Scientist: Which surface of the target, an mRNA interferase from Deinococci, does this minibinder cover?
The target sequence is: MKQPASESATLERGQIVLVDFGERGQAEVSFKRPAVVVTNNFANYYAPLVTVIPITSQGLDNIYPMQLLLPYTQTGLPKDSKAQVELIGHIRKDRIVRPVGRLSAELLGELDRRIREHLAL
The starting binder is: MSLRSRAERLYDYFEGLGEELTPEEIARRIREVDEELAESFLRFVERNADQAPPTENAVDFLQISLA

Colleague: Mainly a patch of strands and loops. The binder's fourth helix sets Phe61 and Ile64 against target Pro78, with Ile64 also reaching Leu18 and Val100, while its Asn57 and Asp60 engage target Arg98. Its third helix lies along the target loop from Tyr72 to Pro78. Every structure and binding outcome here is computed, not measured.

Scientist: Taking the starting binder as the baseline, what do F61I, Q63E and I64E do to affinity?

Colleague: They sharply reduce predicted affinity, leaving no reliable pose. Binder Ile64 sits among nonpolar target residues, where burying a glutamate would be costly. However, Phe61 on target Pro78 and Gln63 on target Lys32 change too, so no single mutation takes the blame.

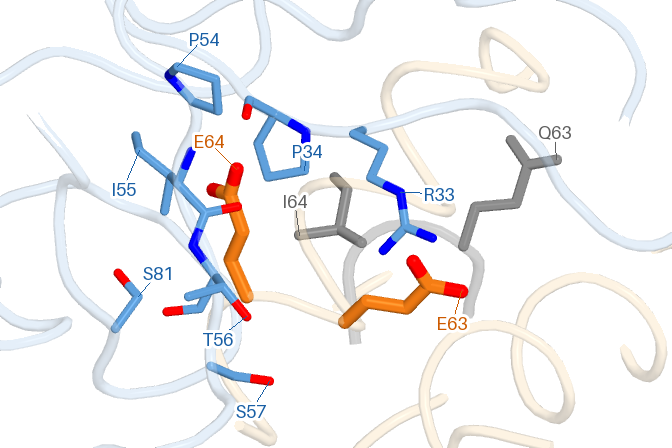
I64E and Q63E on the earlier pose near target Arg33, Pro34 and Thr56, with old side chains gray, new ones orange and target residues blue. In every panel, a dashed line is a polar contact in that particular model; the text counts only contacts that most of the models share.

Scientist: Do Q51R, F61M and Q63H improve, impair or maintain binding?

Colleague: They likely impair it greatly, and the model cannot place the binder confidently. Methionine lacks the flat ring that Phe61 offers target Pro78. Binder Gln51 grazes target Arg98, so an arginine there might be repelled.

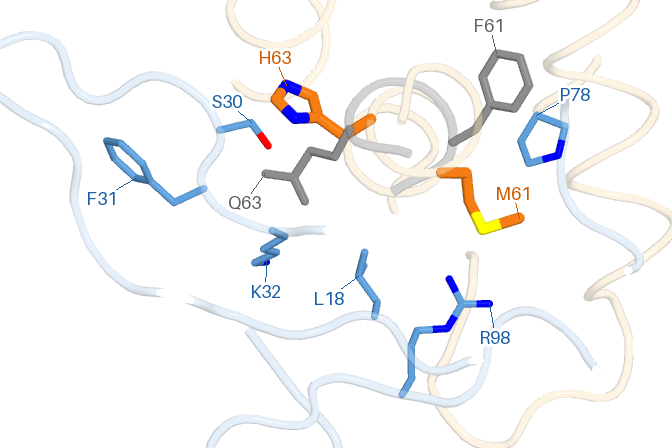
Q63H and F61M on the earlier pose, with target Lys32, Pro78 and Arg98.

Scientist: How does the E19D and S65W variant compare with the baseline?

Colleague: It falls far short in the prediction, with no dependable pose. Binder Glu19 has no stable target contact, and Ser65 only brushes target Ser57, Pro78 and Lys79. Those contacts don't explain the drop.

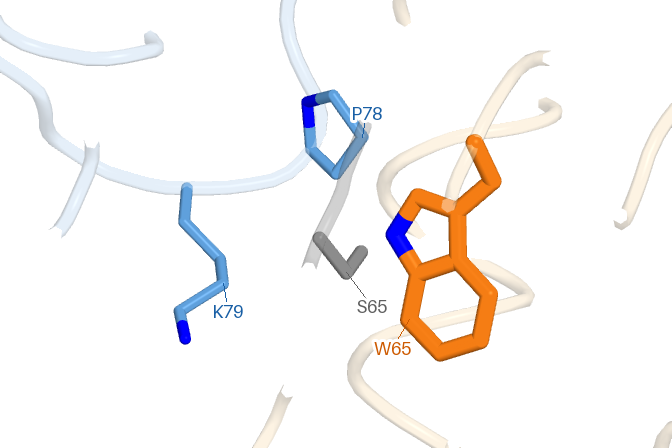
S65W on the earlier pose, beside target Pro78 and Lys79.

Scientist: Could R43M and F44T cost the binder some grip?

Colleague: Yes, the modelled grip loosens greatly and the pose becomes uncertain. In the third helix, Arg43 rests on target Tyr72 and Phe44 on target Pro78. Aromatic rings stack well on proline, and a small threonine probably cannot cover that surface.

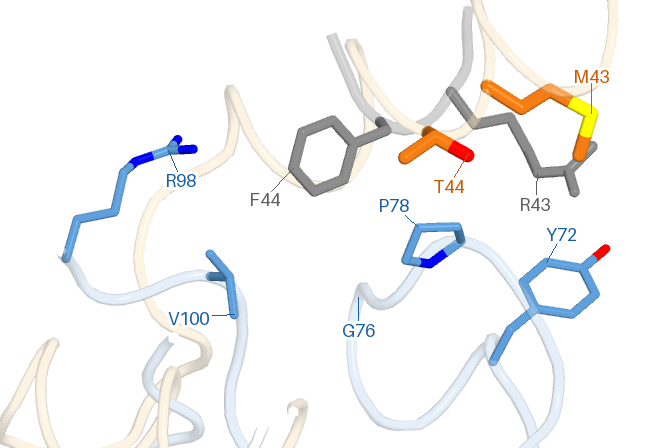
F44T and R43M on the earlier pose, with target Tyr72, Pro78 and Val100.

Scientist: Would Q51E, I64Y and A67Q make binding weaker or stronger?

Colleague: Much weaker, the prediction says, with no trustworthy pose. Binder Gln51 and Ala67 make only glancing contacts, whereas Ile64 fits between target Leu18, Pro78 and Val100. Tyrosine may be too bulky there, though this trial doesn't isolate it.

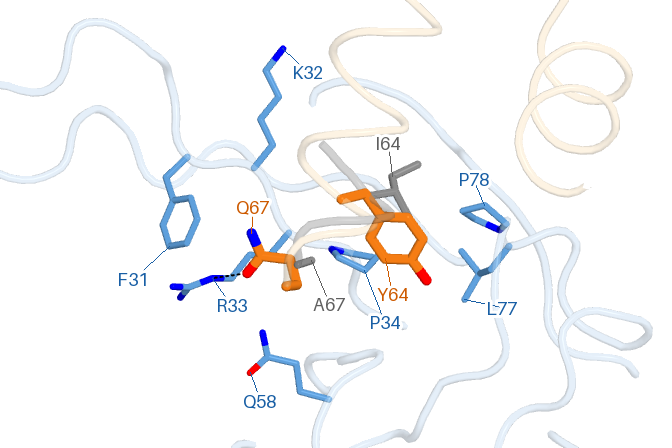
A67Q and I64Y with target Arg33, Pro34, Gln58 and Pro78.

Scientist: Would E15R, I30V and S65R leave the binder binding any differently?

Colleague: Yes, it is predicted to bind far more weakly, without a settled pose. Binder Glu15 and Ile30 make no lasting target contact. Arginine at 65 would put a positive charge near target Lys79, which might contribute.

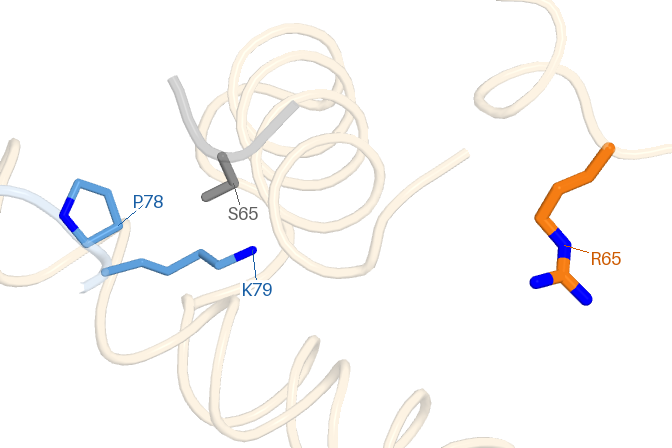
S65R on the earlier pose, beside target Pro78 and Lys79.

Scientist: What do G16R, V45D and S65W do to affinity?

Colleague: They raise predicted affinity greatly, and this becomes the baseline. Where serine hardly touched, binder Trp65 lies against target Pro78 and Lys79, and its backbone hydrogen-bonds to Ser57 and Lys79. Binder Gln51 gains a hydrogen bond to the target's Pro99 backbone, while Arg43 leaves target Tyr72.

The broad indole ring plausibly suits proline and lysine's nonpolar stem. Yet S65W fared badly alongside E19D, so its companions seem to matter, although neither Arg16 nor Asp45 steadily touches the target.

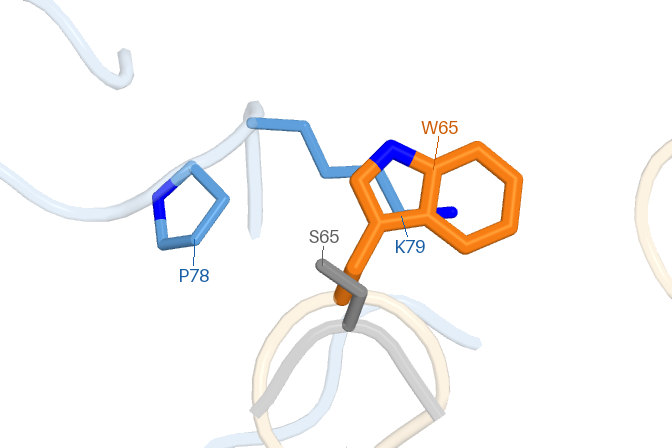
S65W with target Pro78 and Lys79.

Scientist: Do D50G and A52V improve, impair or maintain binding?

Colleague: They likely improve it, and both join the baseline. In the loop before the binder's fourth helix, Ala52 only skims target Arg98, whereas valine rests against it, presumably using its extra methyl groups. Position 50 stays clear of the target, but glycine may help the loop turn.

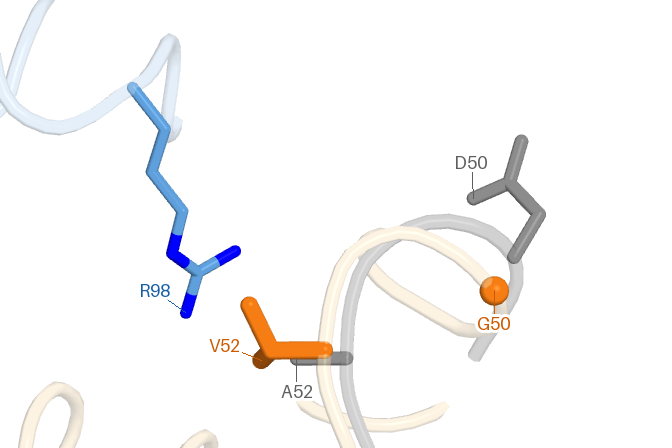
A52V and D50G with target Arg98.

Scientist: How does the R4I and R43N variant compare?

Colleague: Its predicted affinity falls short of the baseline, where binder Arg43 is back on target Tyr72. Asparagine loses that contact, probably for lack of reach. Ile4 also gives up Arg4's faint touch on target Gln58.

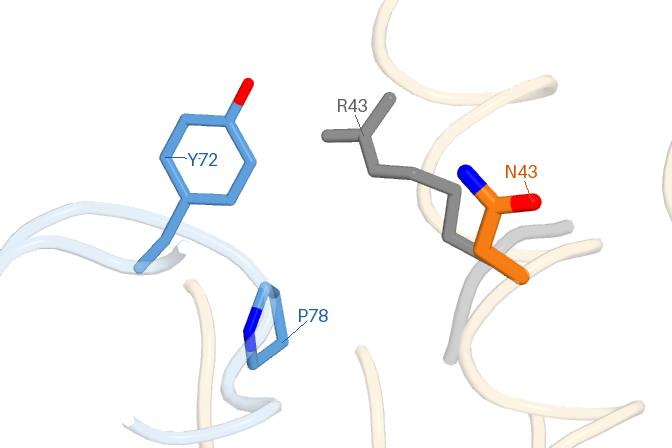
R43N with target Tyr72 and Pro78.

Scientist: Could S40I, V52L and E56Q cost some grip?

Colleague: Yes, the computed grip loosens greatly. Binder Ser40 hydrogen-bonds to the target's Pro78 backbone; isoleucine touches that proline but has no hydroxyl to offer. Leu52 still meets target Arg98, and Gln56 drops a marginal contact with target Lys2. Binder Phe44, Ile64 and Trp65 also lose contacts with target Val100, Pro34 and Ser57 respectively, suggesting that the binder sits differently.

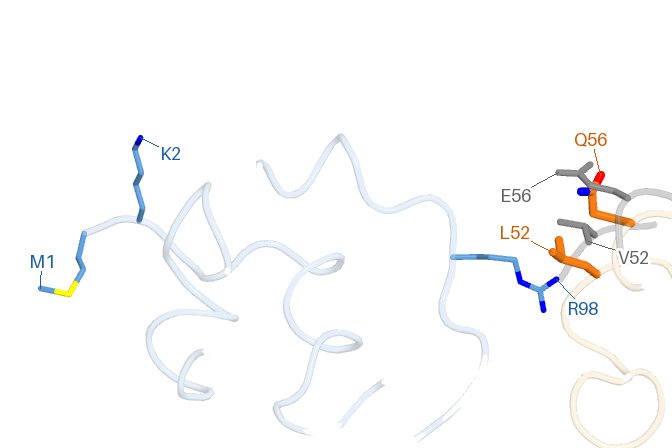
V52L and E56Q with target Met1, Lys2 and Arg98.

Scientist: Would R4H and F61G make binding weaker or stronger?

Colleague: Much weaker, most likely; no convincing pose emerges. Binder Arg4 is peripheral, but glycine at 61 removes the ring from target Pro78 and could also destabilize the fourth helix.

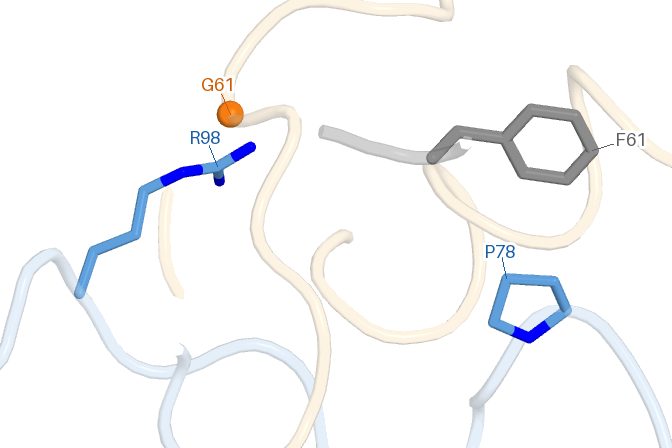
F61G on the earlier pose, with target Pro78 and Arg98.

Scientist: Would Y11F, F44Q and E56V change binding?

Colleague: Yes, it is expected to be far weaker, and the pose is unresolved. Binder Tyr11 and Glu56 have little or no target contact, while Phe44 now spans target Pro78 and Val100. Polar glutamine seems a poor match for that nonpolar pair.

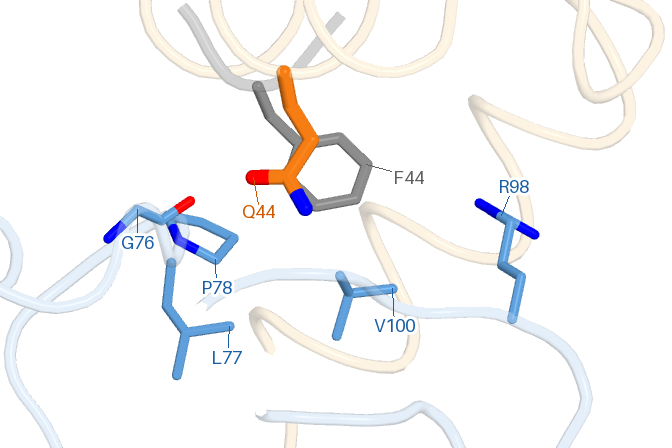
F44Q with target Leu77, Pro78 and Val100.

Scientist: What do Q51I, F61I and A67N do to affinity?

Colleague: They reduce it steeply in the model, which finds no reliable pose. Isoleucine cannot make the side-chain hydrogen bond that glutamine can, and binder Gln51 now bonds to target Arg98. Position 61 again loses its ring. Binder Ala67 now nestles against target Pro34, its backbone bonding to Thr56 and Gln58, so asparagine might be crowded.

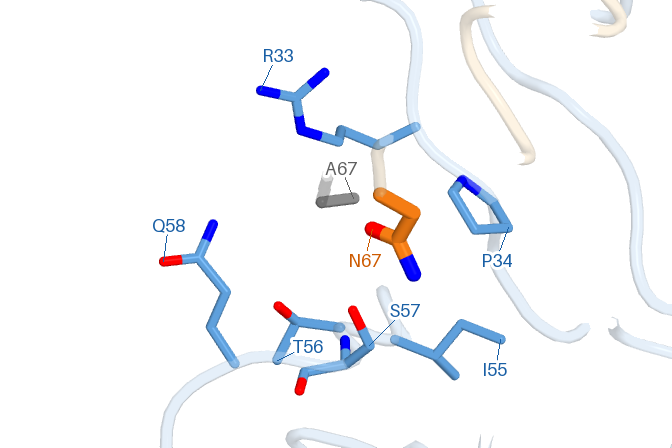
A67N with target Pro34, Thr56 and Gln58.

Scientist: Do S40F and R47Q improve, impair or maintain binding?

Colleague: They likely impair it severely, leaving the placement uncertain. Binder Ser40 and Arg47 hydrogen-bond to the target backbone at Pro78 and Gly76 respectively. Phenylalanine cannot make the first bond, and glutamine may be too short for the second.

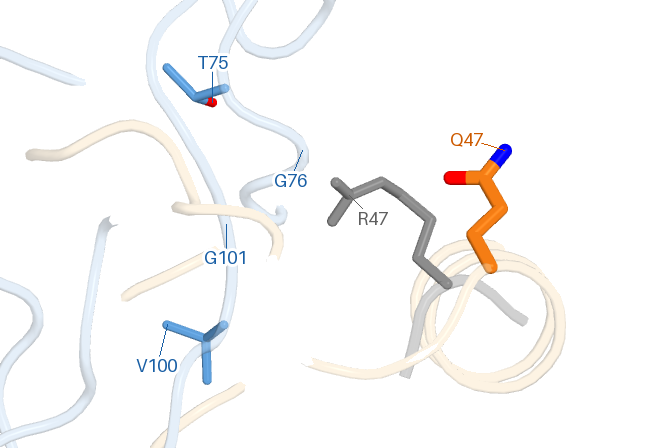
R47Q on the earlier pose, with target Thr75, Gly76 and Val100.

Scientist: How does the R4M, S40T and R47Q variant compare?

Colleague: It is predicted to fall short of the baseline, though less drastically. Binder Thr40 touches target Pro78 without the hydrogen bond, despite its hydroxyl, and Gln47 scarcely reaches target Gly76. Met4 grazes target Gln58 as arginine did. Losing both backbone bonds plausibly explains the decline.

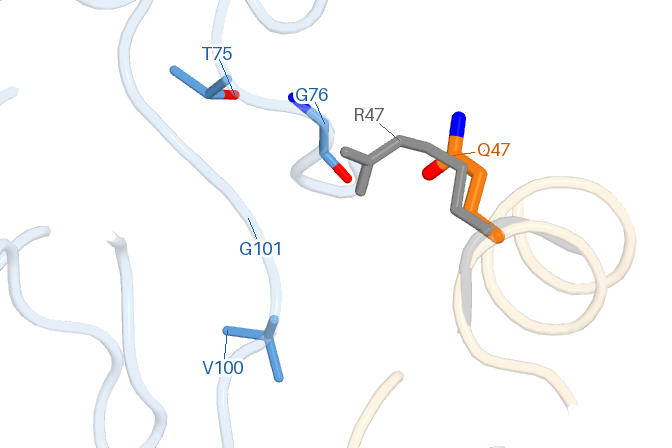
R47Q with target Thr75, Gly76 and Val100.

Scientist: Could Y11R, T22S and P53S cost some grip?

Colleague: No, the predicted grip tightens, and all three enter the baseline. Unlike the tyrosine, Arg11 in the binder's first helix rests on target Val29, probably through its long nonpolar stem. Binder Glu15 also reaches Val29, and Gln63 meets target Val29 and Ser30. The interface thus extends onto a target helix, though the two new serines, both away from the target, may contribute indirectly.

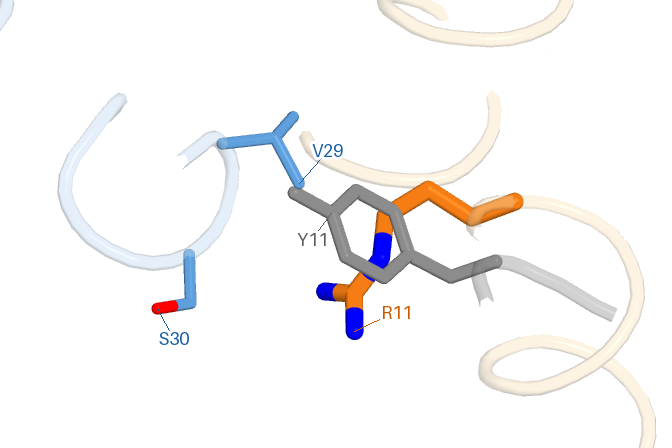
Y11R with target Val29 and Ser30.

Scientist: Would R4L, E15D and F44L make binding weaker or stronger?

Colleague: Much weaker, by the prediction. Binder Leu44 keeps target Pro78 but loses Val100, the shorter Asp15 hardly reaches target Val29, and Leu4 merely brushes target Lys79. Binder Ile64 also leaves target Pro34. New hydrogen bonds, from binder Arg47 to the target's Val100 backbone and from Asn48 to target Arg98, apparently don't make up for the lost packing.

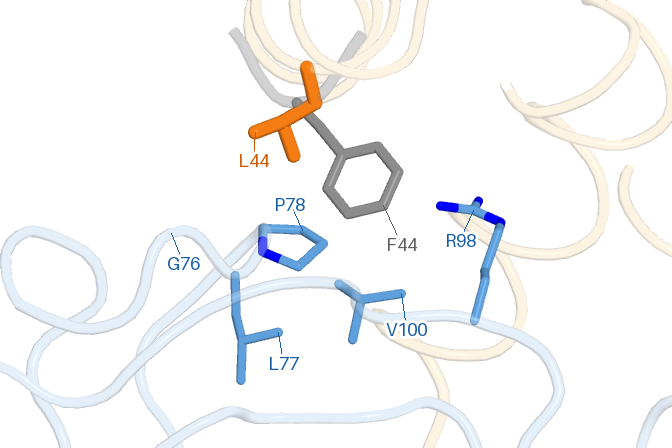
F44L with target Leu77, Pro78 and Val100.

Scientist: Would E56S and N57Y change binding?

Colleague: Yes, modelled binding is far weaker. Binder Asn57 hydrogen-bonds to target Arg98, but tyrosine only grazes it. Ser56 stays marginal while removing a negative charge near that arginine. Binder Asp60 gains a salt bridge to target Lys32, but Ile64 loses target Pro34.

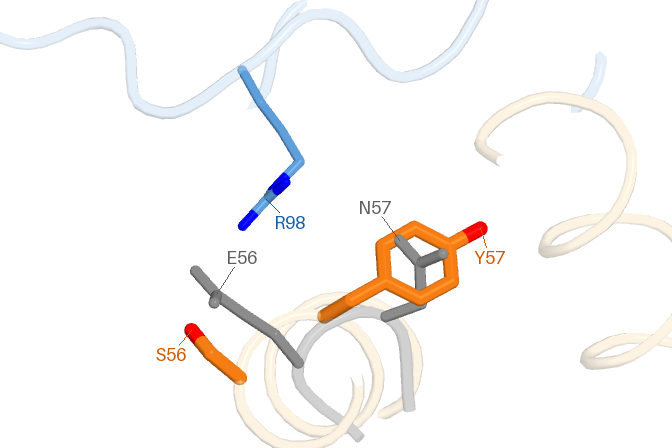
N57Y and E56S with target Arg98.

Scientist: Which design is best overall?

Colleague: The one carrying Y11R, G16R, T22S, V45D, D50G, A52V, P53S and S65W. It has a confidently modelled interface and is predicted to bind far better than the start.
Its sequence is: MSLRSRAERLRDYFERLGEELSPEEIARRIREVDEELAESFLRFDERNAGQVSPTENAVDFLQIWLA

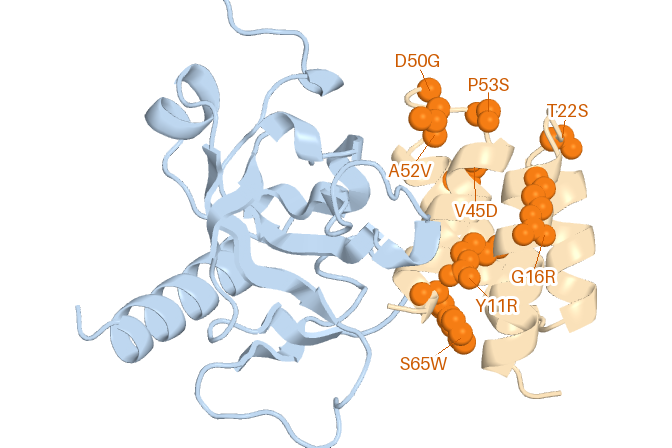
The final complex, with the target pale blue, the binder pale orange and side chains that differ from the start as orange spheres.

Scientist: What does this target want from a binder?

Colleague: The predictions favor a nonpolar cluster around target Pro78: aromatic rings at binder positions 44, 61 and 65, and isoleucine at 64, which also reaches target Leu18, Pro34 and Val100. Around that cluster, they favor small Ser40 bonding to the Pro78 backbone, long Arg47 reaching Gly76, and Ala67 bonding through its backbone to Thr56 and Gln58.

Target Arg98 is best met by valine at binder position 52, a hydrogen bond from Asn57 and a salt bridge from Asp60. Long side chains at binder positions 11 and 15 cover target Val29, with Gln63 bonding to the target backbone at Ser30 and Lys32.

The predictions disfavor replacing the rings at 44 and 61, putting charge or bulk at 64, enlarging 40 or 57, and shortening 47. Since mutations always came in groups, each preference remains an inference.